# Fitting a nanobody to a sulfur carrier protein

How can a binder cover a small hydrophobic patch while also satisfying the acids and backbone polar groups around it? Burying a leucine or phenylalanine is favorable, but taking water away from a polar neighbor has a cost unless the binder offers a new partner. This is the problem posed by a site on the molybdopterin synthase sulfur carrier subunit from Chloroflexota.

Target sequence: MPTLFIPIEMRKLTNGAKSIEVAGITLRDAVSELNGLFPGIQDEIFSGTRIRPGLAAVIDGEQTVEGPRAKLKINSEVHFLKPISGGC

Starting nanobody: EVQLVESGGGLVQPGGSLRLSCAASGRTSSISAMAWFRQAPGQEREFVAGIVLSLGSPLYADSVRGRFTNSRDNSKNTLYLQMNSLRAEDTAVYYCAAYGITSTSGGNPLRYYPYWGQGTLVTVSS

Backbone model:
């Protein structure tokens, strides 16, 4: 089952959960399952049919170019990252 | 208007098992999700397992993967947590929580669970 790793900024919405196993086989399905349990989190990840501007979805170490339609493997690890501001 | 009552907590040895139950009553037709959370002394509450009722598939925190099974009785509003291979770090008060379809604050859907049980203590100690 794919695992979604929750960024620190969203952990209030998951009540402190750092990672959650999901059943979905696409990024969209996985986030929809997550949103059913933690309402509001889908809006923090998606804007319409795209990943929210300023957020990157990284699947198994590679940023997706397919967005919500990206397929997940049975052992996929998905991270949601914000661009780092303020160089150094 | 939704009431949750946990039961099944107790003292168990490491490697043992317990089954928790959460019975929902009141306006249960408005419930869209039910979940288990736990809080150890001096710690923040953490998610353990949950079910979106329309989907029926349980979701788990990574820390309990493969050890806990969350299930729901379809004919009743009762959520179960089967806890196997228990460890000392599983010691906590376990809370049942529910989210309602019509839960709002100021006309916006709530982004937190409004209904909570009283909690049931699970102690894992040799």
């Amino acid at each position: 089952m794919p695992t979604l790793f929750i960024p620190i900024e969203m952990r209030k919405l998951t009540n402190g959960a750092k990672s959650i196993e999901v059943a979905g086989i696409t990024l969209r399905d996985a986030v929809s399952e997550l949103n059913g349990l933690f309402p509001g989190i889908q809006d923090e990840i998606f804007s319409g049919t795209r990943i929210r501007p300023g957020l990157a979805a990284v699947i198994d170490g590679e940023q997706t170019v397919e967005g919500p339609r990206a397929k997940l493997k049975i052992n996929s690890e998905v991270h949601f990252l914000k661009p780092i501001s303020g160089g150094c | 208007e939704v009431q949750l009552v946990e039961s099944g907590g107790g003292l168990v040895q490491p490697g043992g098992s317990l089954r928790l139950s959460c019975a929902a009553s009141g306006r249960t037709s408005s419930i869209s999700a039910m979940a288990w959370f736990r809080q150890a002394p001096g710690q923040e509450r953490e998610f353990v397992a949950g079910i979106v009722l329309s989907l029926g598939s349980p979701l788990y925190a990574d820390s309990v993967r493969g050890r806990f099974t969350n299930s729901r009785d379809n004919s009743k509003n009762t959520l179960y947590l089967q806890m196997n291979s228990l460890r000392a770090e599983d010691t906590a008060v376990y809370y049942c929580a529910a989210y309602g379809i019509t839960s709002t604050s100021g006309g916006n859907p709530l982004r937190y669970y409004p209904y909570w049980g009283q909690g049931t203590l699970v102690t894992v100690s040799s």

All structures and binding outcomes here are predictions, with no affinity measurements behind them. Residues are numbered sequentially along each chain, not by an antibody scheme.

In the starting model, binder Phe47, Val52 and Leu59 gather around target Leu37, and binder Arg65 forms a salt bridge with target Glu21. Each mutant is made from, and compared with, the best design so far, called the parent sequence.

## Ala33 to Leu

What does a larger hydrophobic side chain do in CDR1? The predicted effect is strongly negative. Binder Ala33 only grazes target Gly36 and Leu37, and with leucine the nanobody has no reliable placement on the target. A light contact need not mean spare room, and three extra carbons may crowd this spot.

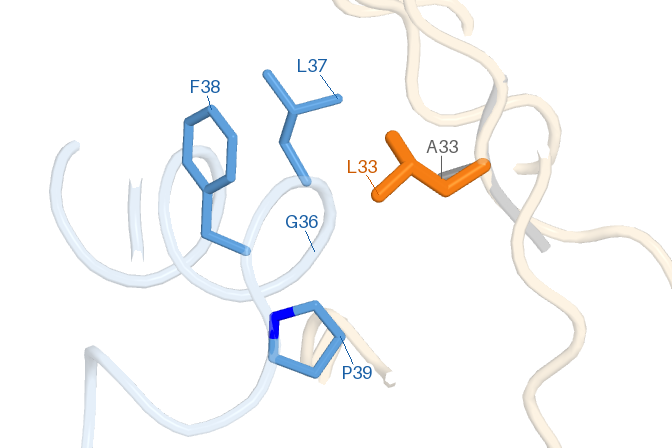
Binder Ala33 (gray) to Leu (orange), with the mutant laid onto the parent's pose beside target Gly36, Leu37, Phe38 and Pro39 (blue). Throughout, dashed lines are the polar contacts of just the one model drawn; the text goes by what most predictions agree on, which may be fewer bonds.

## Ala35 to Pro

How does proline fare two positions along? This mutant is a poorer predicted binder. Binder Ala35 has no consistent contact with the target, yet the bound arrangement becomes uncertain. Proline restricts the backbone and removes an amide hydrogen, so the cause may lie in the nanobody's own fold.

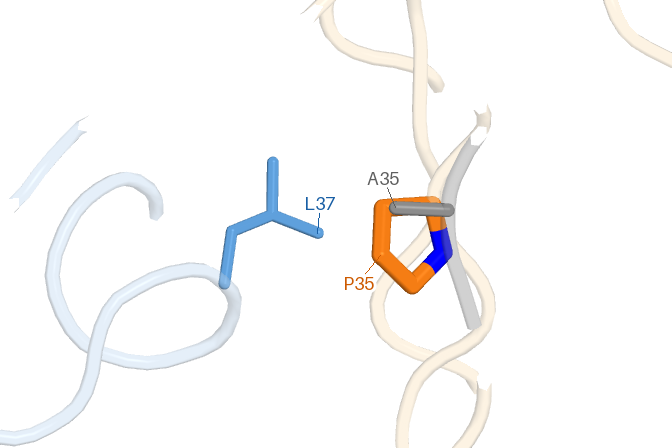
Binder Ala35 to Pro, shown with target Leu37.

## Leu55 to Glu

What if a CDR2 leucine becomes an acid? The result is a large predicted loss. Binder Leu55 rests against target Glu33, whereas the mutant yields no dependable model of the complex. Placing one carboxylate beside another probably trades a packing contact for repulsion.

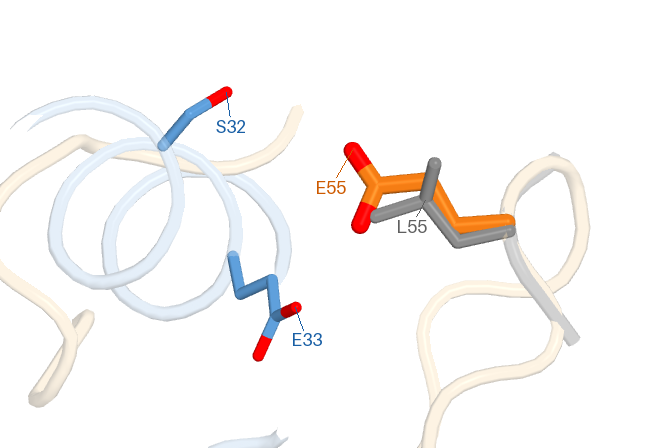
Binder Leu55 to Glu, overlaid on the parent's pose with target Ser32 and Glu33.

## Ala35 to Leu and Tyr113 to Trp

What happens when side chains in CDR1 and CDR3 grow together? The pair is expected to hurt badly. In the parent sequence, binder Ala35 makes no lasting target contact, while Tyr113 hydrogen-bonds to the backbone of target Leu37. The mutant cannot be placed with confidence. Crowding or loss of that bond could be responsible, but this comparison cannot separate the changes.

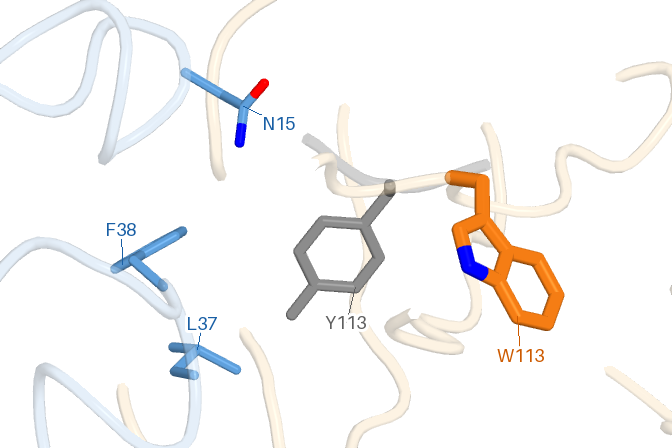
The binder's Tyr113 to Trp change in this pair, with target Asn15, Leu37 and Phe38.

## Val52 to Leu and Tyr113 to Trp

And if the tryptophan is paired with a leucine in CDR2? The mutant is a much poorer predicted binder. Binder Val52 ordinarily lies against target Gly36 and Leu37, so both changes alter residues that meet the same target leucine. No clear binding geometry emerges, and neither change can be singled out from this result.

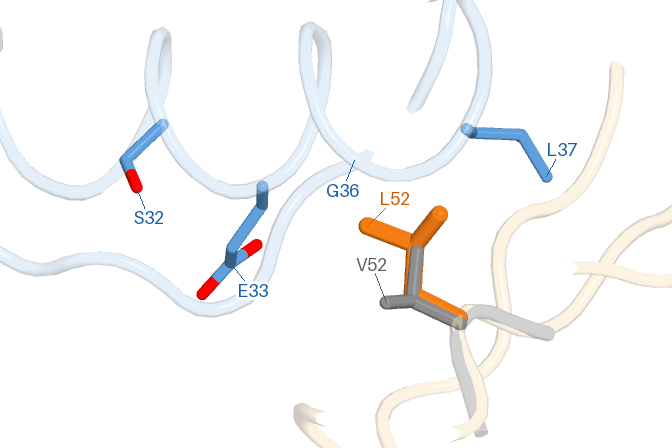
The binder's Val52 to Leu change in this pair, laid onto the parent's pose with target Ser32, Glu33, Gly36 and Leu37.

## Val52 to Leu

What does Val52 to Leu do alone? It gives a predicted loss, though a smaller one than the pair. Valine's fit against target Gly36 and Leu37 gives way to an uncertain complex. Both side chains are hydrophobic, which suggests that valine's short, branched shape matters here.

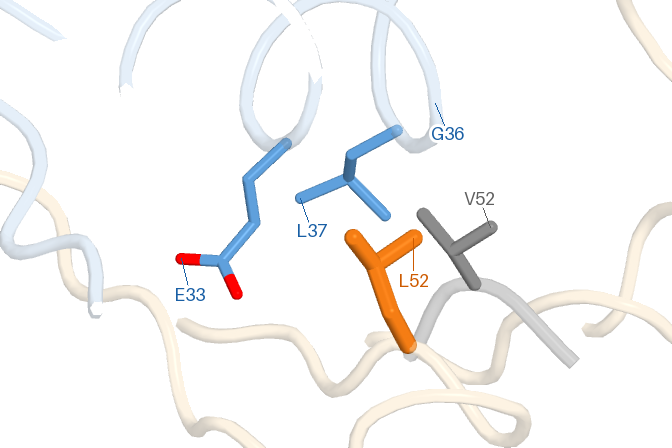
Binder Val52 to Leu, with target Glu33, Gly36 and Leu37.

## Gly50 to Asp

How does the interface respond when a CDR2 glycine acquires a charged side chain? The predicted effect is sharply negative. Binder Gly50 just brushes target Leu37, and the aspartate mutant finds no convincing position. The change plausibly forces both bulk and a poorly hydrated charge against the hydrophobic patch.

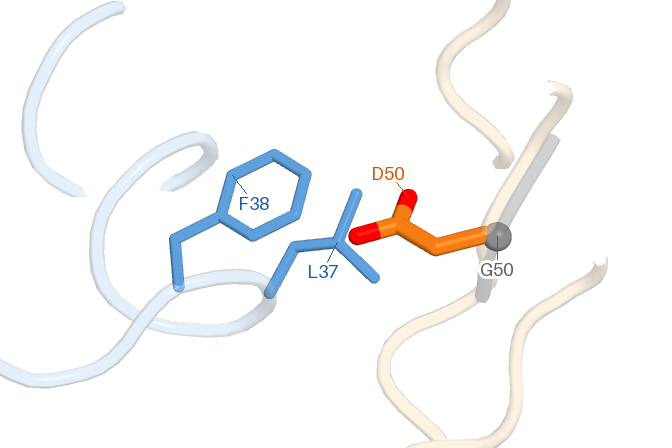
Binder Gly50 to Asp, superimposed on the parent's pose with target Leu37 and Phe38.

## Tyr113 to Trp

What does the tryptophan do without a second change? It is expected to hurt severely. The hydrogen bond from binder Tyr113 to the backbone of target Leu37 belongs to an arrangement that is no longer reliably predicted. Tryptophan is larger and holds its hydrogen-bond donor elsewhere, and either difference could matter. This change may account for much of the loss in both double mutants.

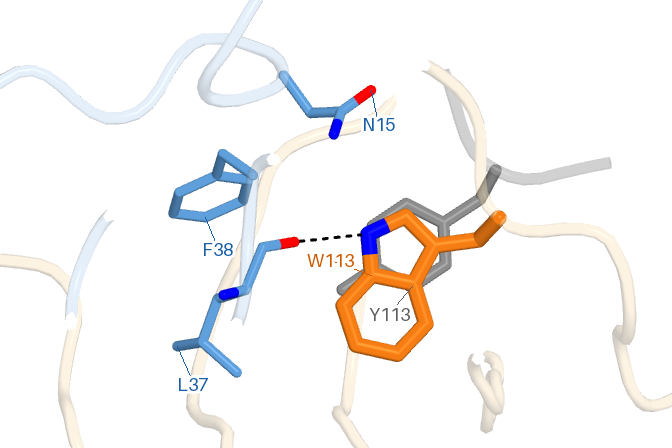
Binder Tyr113 to Trp, with target Asn15, Leu37 and Phe38.

## Tyr113 to Phe

What if the ring stays and only the hydroxyl goes? This too is a far poorer predicted binder, with no trustworthy bound structure. Phenylalanine's side chain cannot donate a hydrogen bond to the backbone of target Leu37. Together with the tryptophan result, this points to a precisely placed hydroxyl as the important feature.

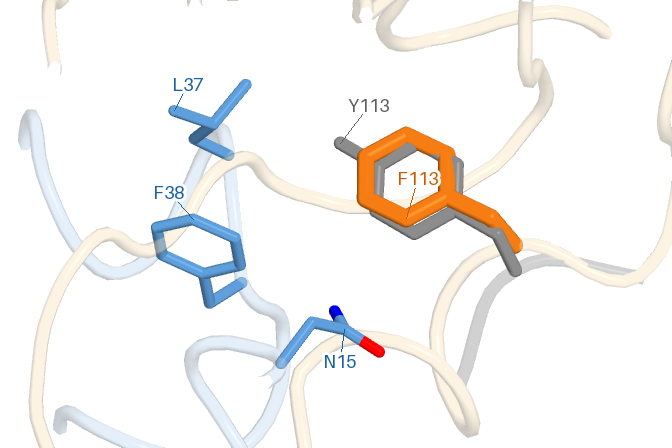
Binder Tyr113 to Phe, laid onto the parent's pose with target Asn15, Leu37 and Phe38.

## Pro58 to Ser

What follows from replacing a CDR2 proline with serine? The predicted effect is positive, and this mutant becomes the parent sequence. Binder Pro58 has no regular target contact, and serine only skims target Met1 and Glu21.

The larger differences are next door. Binder Ser57 now touches and hydrogen-bonds to target Glu33, and binder Leu59 reaches target Leu34, although binder Arg111 loses its contact with target Gly40. Freeing the backbone may let the neighbors settle closer.

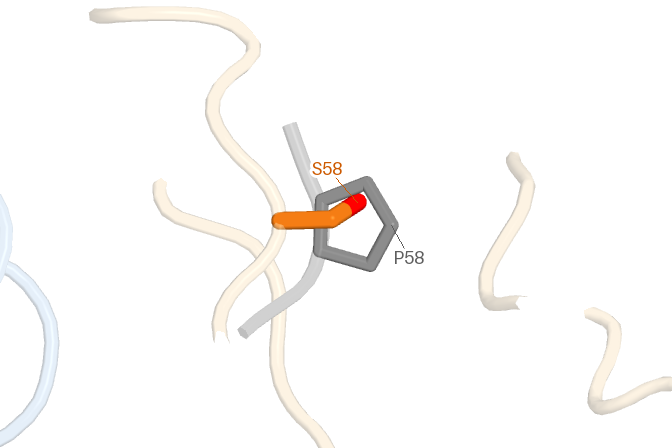
Binder Pro58 to Ser, with no target residue near enough to be drawn.

## Gly106 to Lys and Tyr112 to Val

How does CDR3 fare with a lysine added and an aromatic ring removed? The pair brings a predicted gain, and both changes join Ser58 in the parent sequence. Neither original residue holds a steady target contact. Binder Lys106 now lies along target Pro39 and Gly40 and forms a salt bridge with target Asp43, while binder Val112 stays largely out of contact.

Lysine suits this edge because its hydrocarbon stem can pack while its charged tip meets the acid. It is the likelier contributor, but neither change is tested alone.

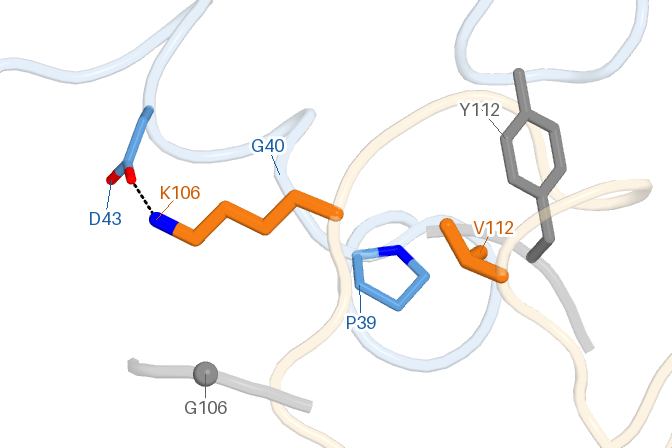
Binder Gly106 to Lys and Tyr112 to Val, with the old binder laid onto the new pose beside target Pro39, Gly40 and Asp43.

## Tyr99 to Arg

What happens when arginine replaces another CDR3 tyrosine? The change is expected to help, and it is carried forward. Like Tyr99, binder Arg99 hydrogen-bonds to the backbone of target Gly36 and leans on target Pro39, though it gives up the packing against Gly36. Elsewhere, binder Asn108 gains packing and a hydrogen bond with target Asn15. No new salt bridge appears, so the benefit may come from a shift in the loop.

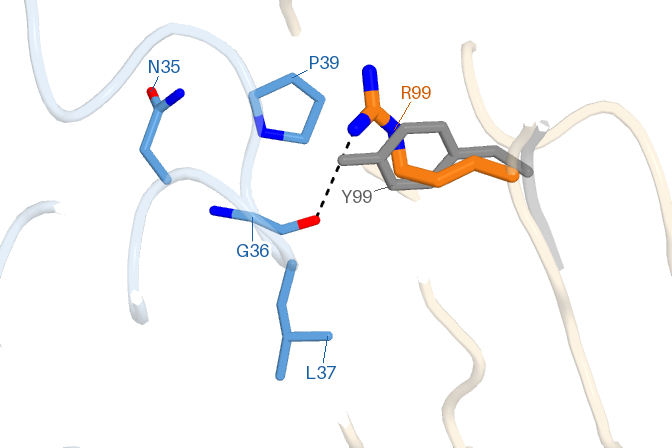
Binder Tyr99 to Arg, with target Asn35, Gly36, Leu37 and Pro39.

## Val112 to Ala

What does trimming this valine to alanine do? It produces a predicted loss, so valine stays. Binder Ala112 actually sits against target Pro39, which valine hardly reaches, and binder Pro109 picks up target Leu13. However, binder Lys106 loses its packing with target Pro39, Gly107 loses its backbone hydrogen bond to that proline, and Asn108 loses its hydrogen bond to target Asn15. Valine may support a loop shape that serves these neighbors.

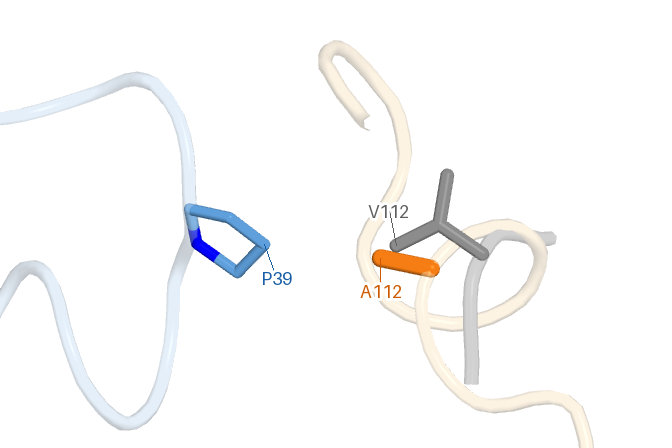
Binder Val112 to Ala, with target Pro39.

## Leu55 to Arg

How does a positive charge fare at binder position 55? The predicted effect is negative, and leucine is kept. Arginine preserves the packing against target Glu33 and adds a salt bridge to it. A like-charge approach between binder Asp62 and target Glu21 also disappears, while binder Asn108 loses its packing with target Asn15.

These contacts do not readily explain the result. Since glutamate also fares badly, this position may prefer an uncharged, hydrophobic side chain.

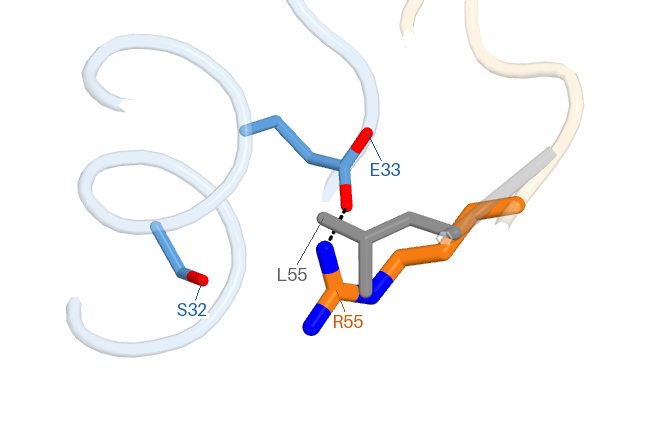
Binder Leu55 to Arg, with target Ser32 and Glu33.

## Tyr113 to Trp in the current parent sequence

With Ser58, Arg99, Lys106 and Val112 in the binder, what does tryptophan do? The predicted loss is again large, and tyrosine remains. Binder Trp113 still touches target Leu37 but lacks the hydrogen bond to its backbone. Binder Lys106 also loses target Pro39, Gly40 and the Asp43 salt bridge. New contacts, from binder Phe37 to target Asn15 and binder Val112 to target Pro39, apparently cannot compensate.

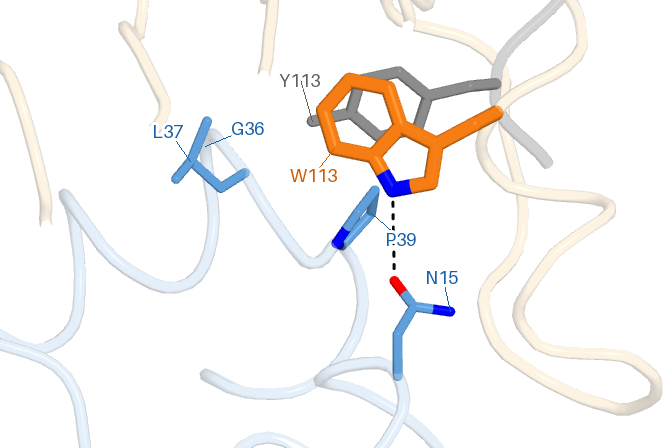
Binder Tyr113 to Trp, with target Asn15, Gly36, Leu37 and Pro39.

## Val52 to Glu

What if the CDR2 valine becomes glutamate? The mutant is a poorer predicted binder and is set aside. Binder Val52 contacts target Glu33, Gly36 and Leu37, whereas glutamate keeps only Gly36. Binder Asn108 also lets go of target Asn15. An acid probably sits poorly near a leucine and another acid, and, as with Val52 to Leu, extra length may spoil the fit.

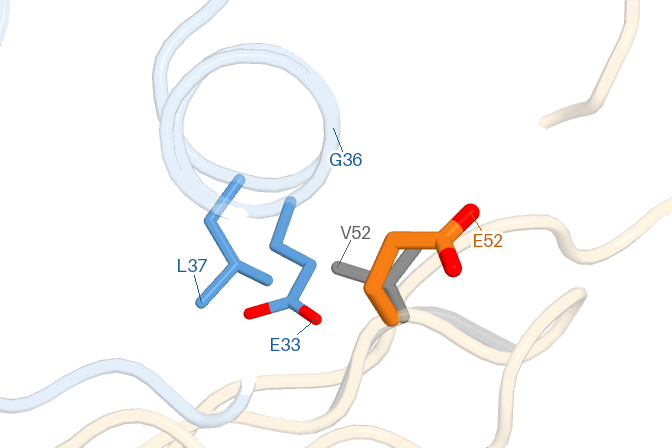
Binder Val52 to Glu, with target Glu33, Gly36 and Leu37.

## Pro58 to Ser, Tyr99 to Arg, Gly106 to Lys and Tyr112 to Val together

The best design overall carries these four changes. It is a far better predicted binder than the starting nanobody, although confidence in its modelled interface is only moderate.

Final sequence: EVQLVESGGGLVQPGGSLRLSCAASGRTSSISAMAWFRQAPGQEREFVAGIVLSLGSSLYADSVRGRFTNSRDNSKNTLYLQMNSLRAEDTAVYYCAARGITSTSKGNPLRVYPYWGQGTLVTVSS

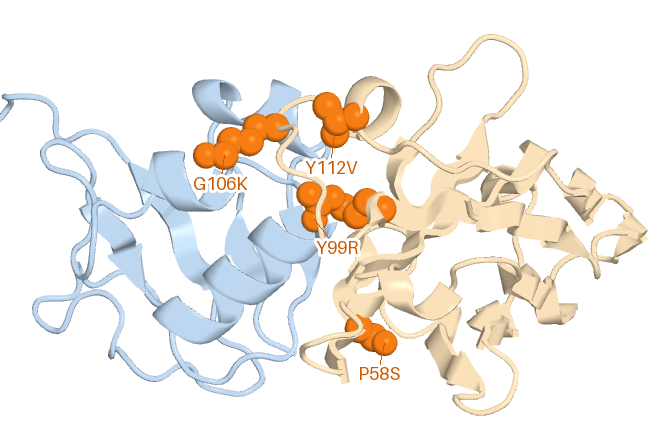
The whole final complex, with the target pale blue, the binder pale orange and side chains that differ from the start as orange spheres.

## What this target wants from a binder

The predictions favor a close hydrophobic fit around target Leu37, supplied by binder Phe47, Val52 and Leu59, with Tyr113 bonding to the target backbone. Binder positions 33 and 50 appear best left small, and position 52 compact and nonpolar.

Around the patch, they favor polar partners: binder Ser57 for target Glu33, Arg65 for Glu21, Lys106 for Asp43 and Asn108 for Asn15. Binder Tyr60, Arg99 and Gly107 add hydrogen bonds to the target backbone, while Ser58 and Val112 seem to act through loop shape.

The modelled results argue against proline at binder position 35 or 58, acids at 50 or 52, either charge at 55, and aromatic substitutes that lack the hydroxyl of Tyr113.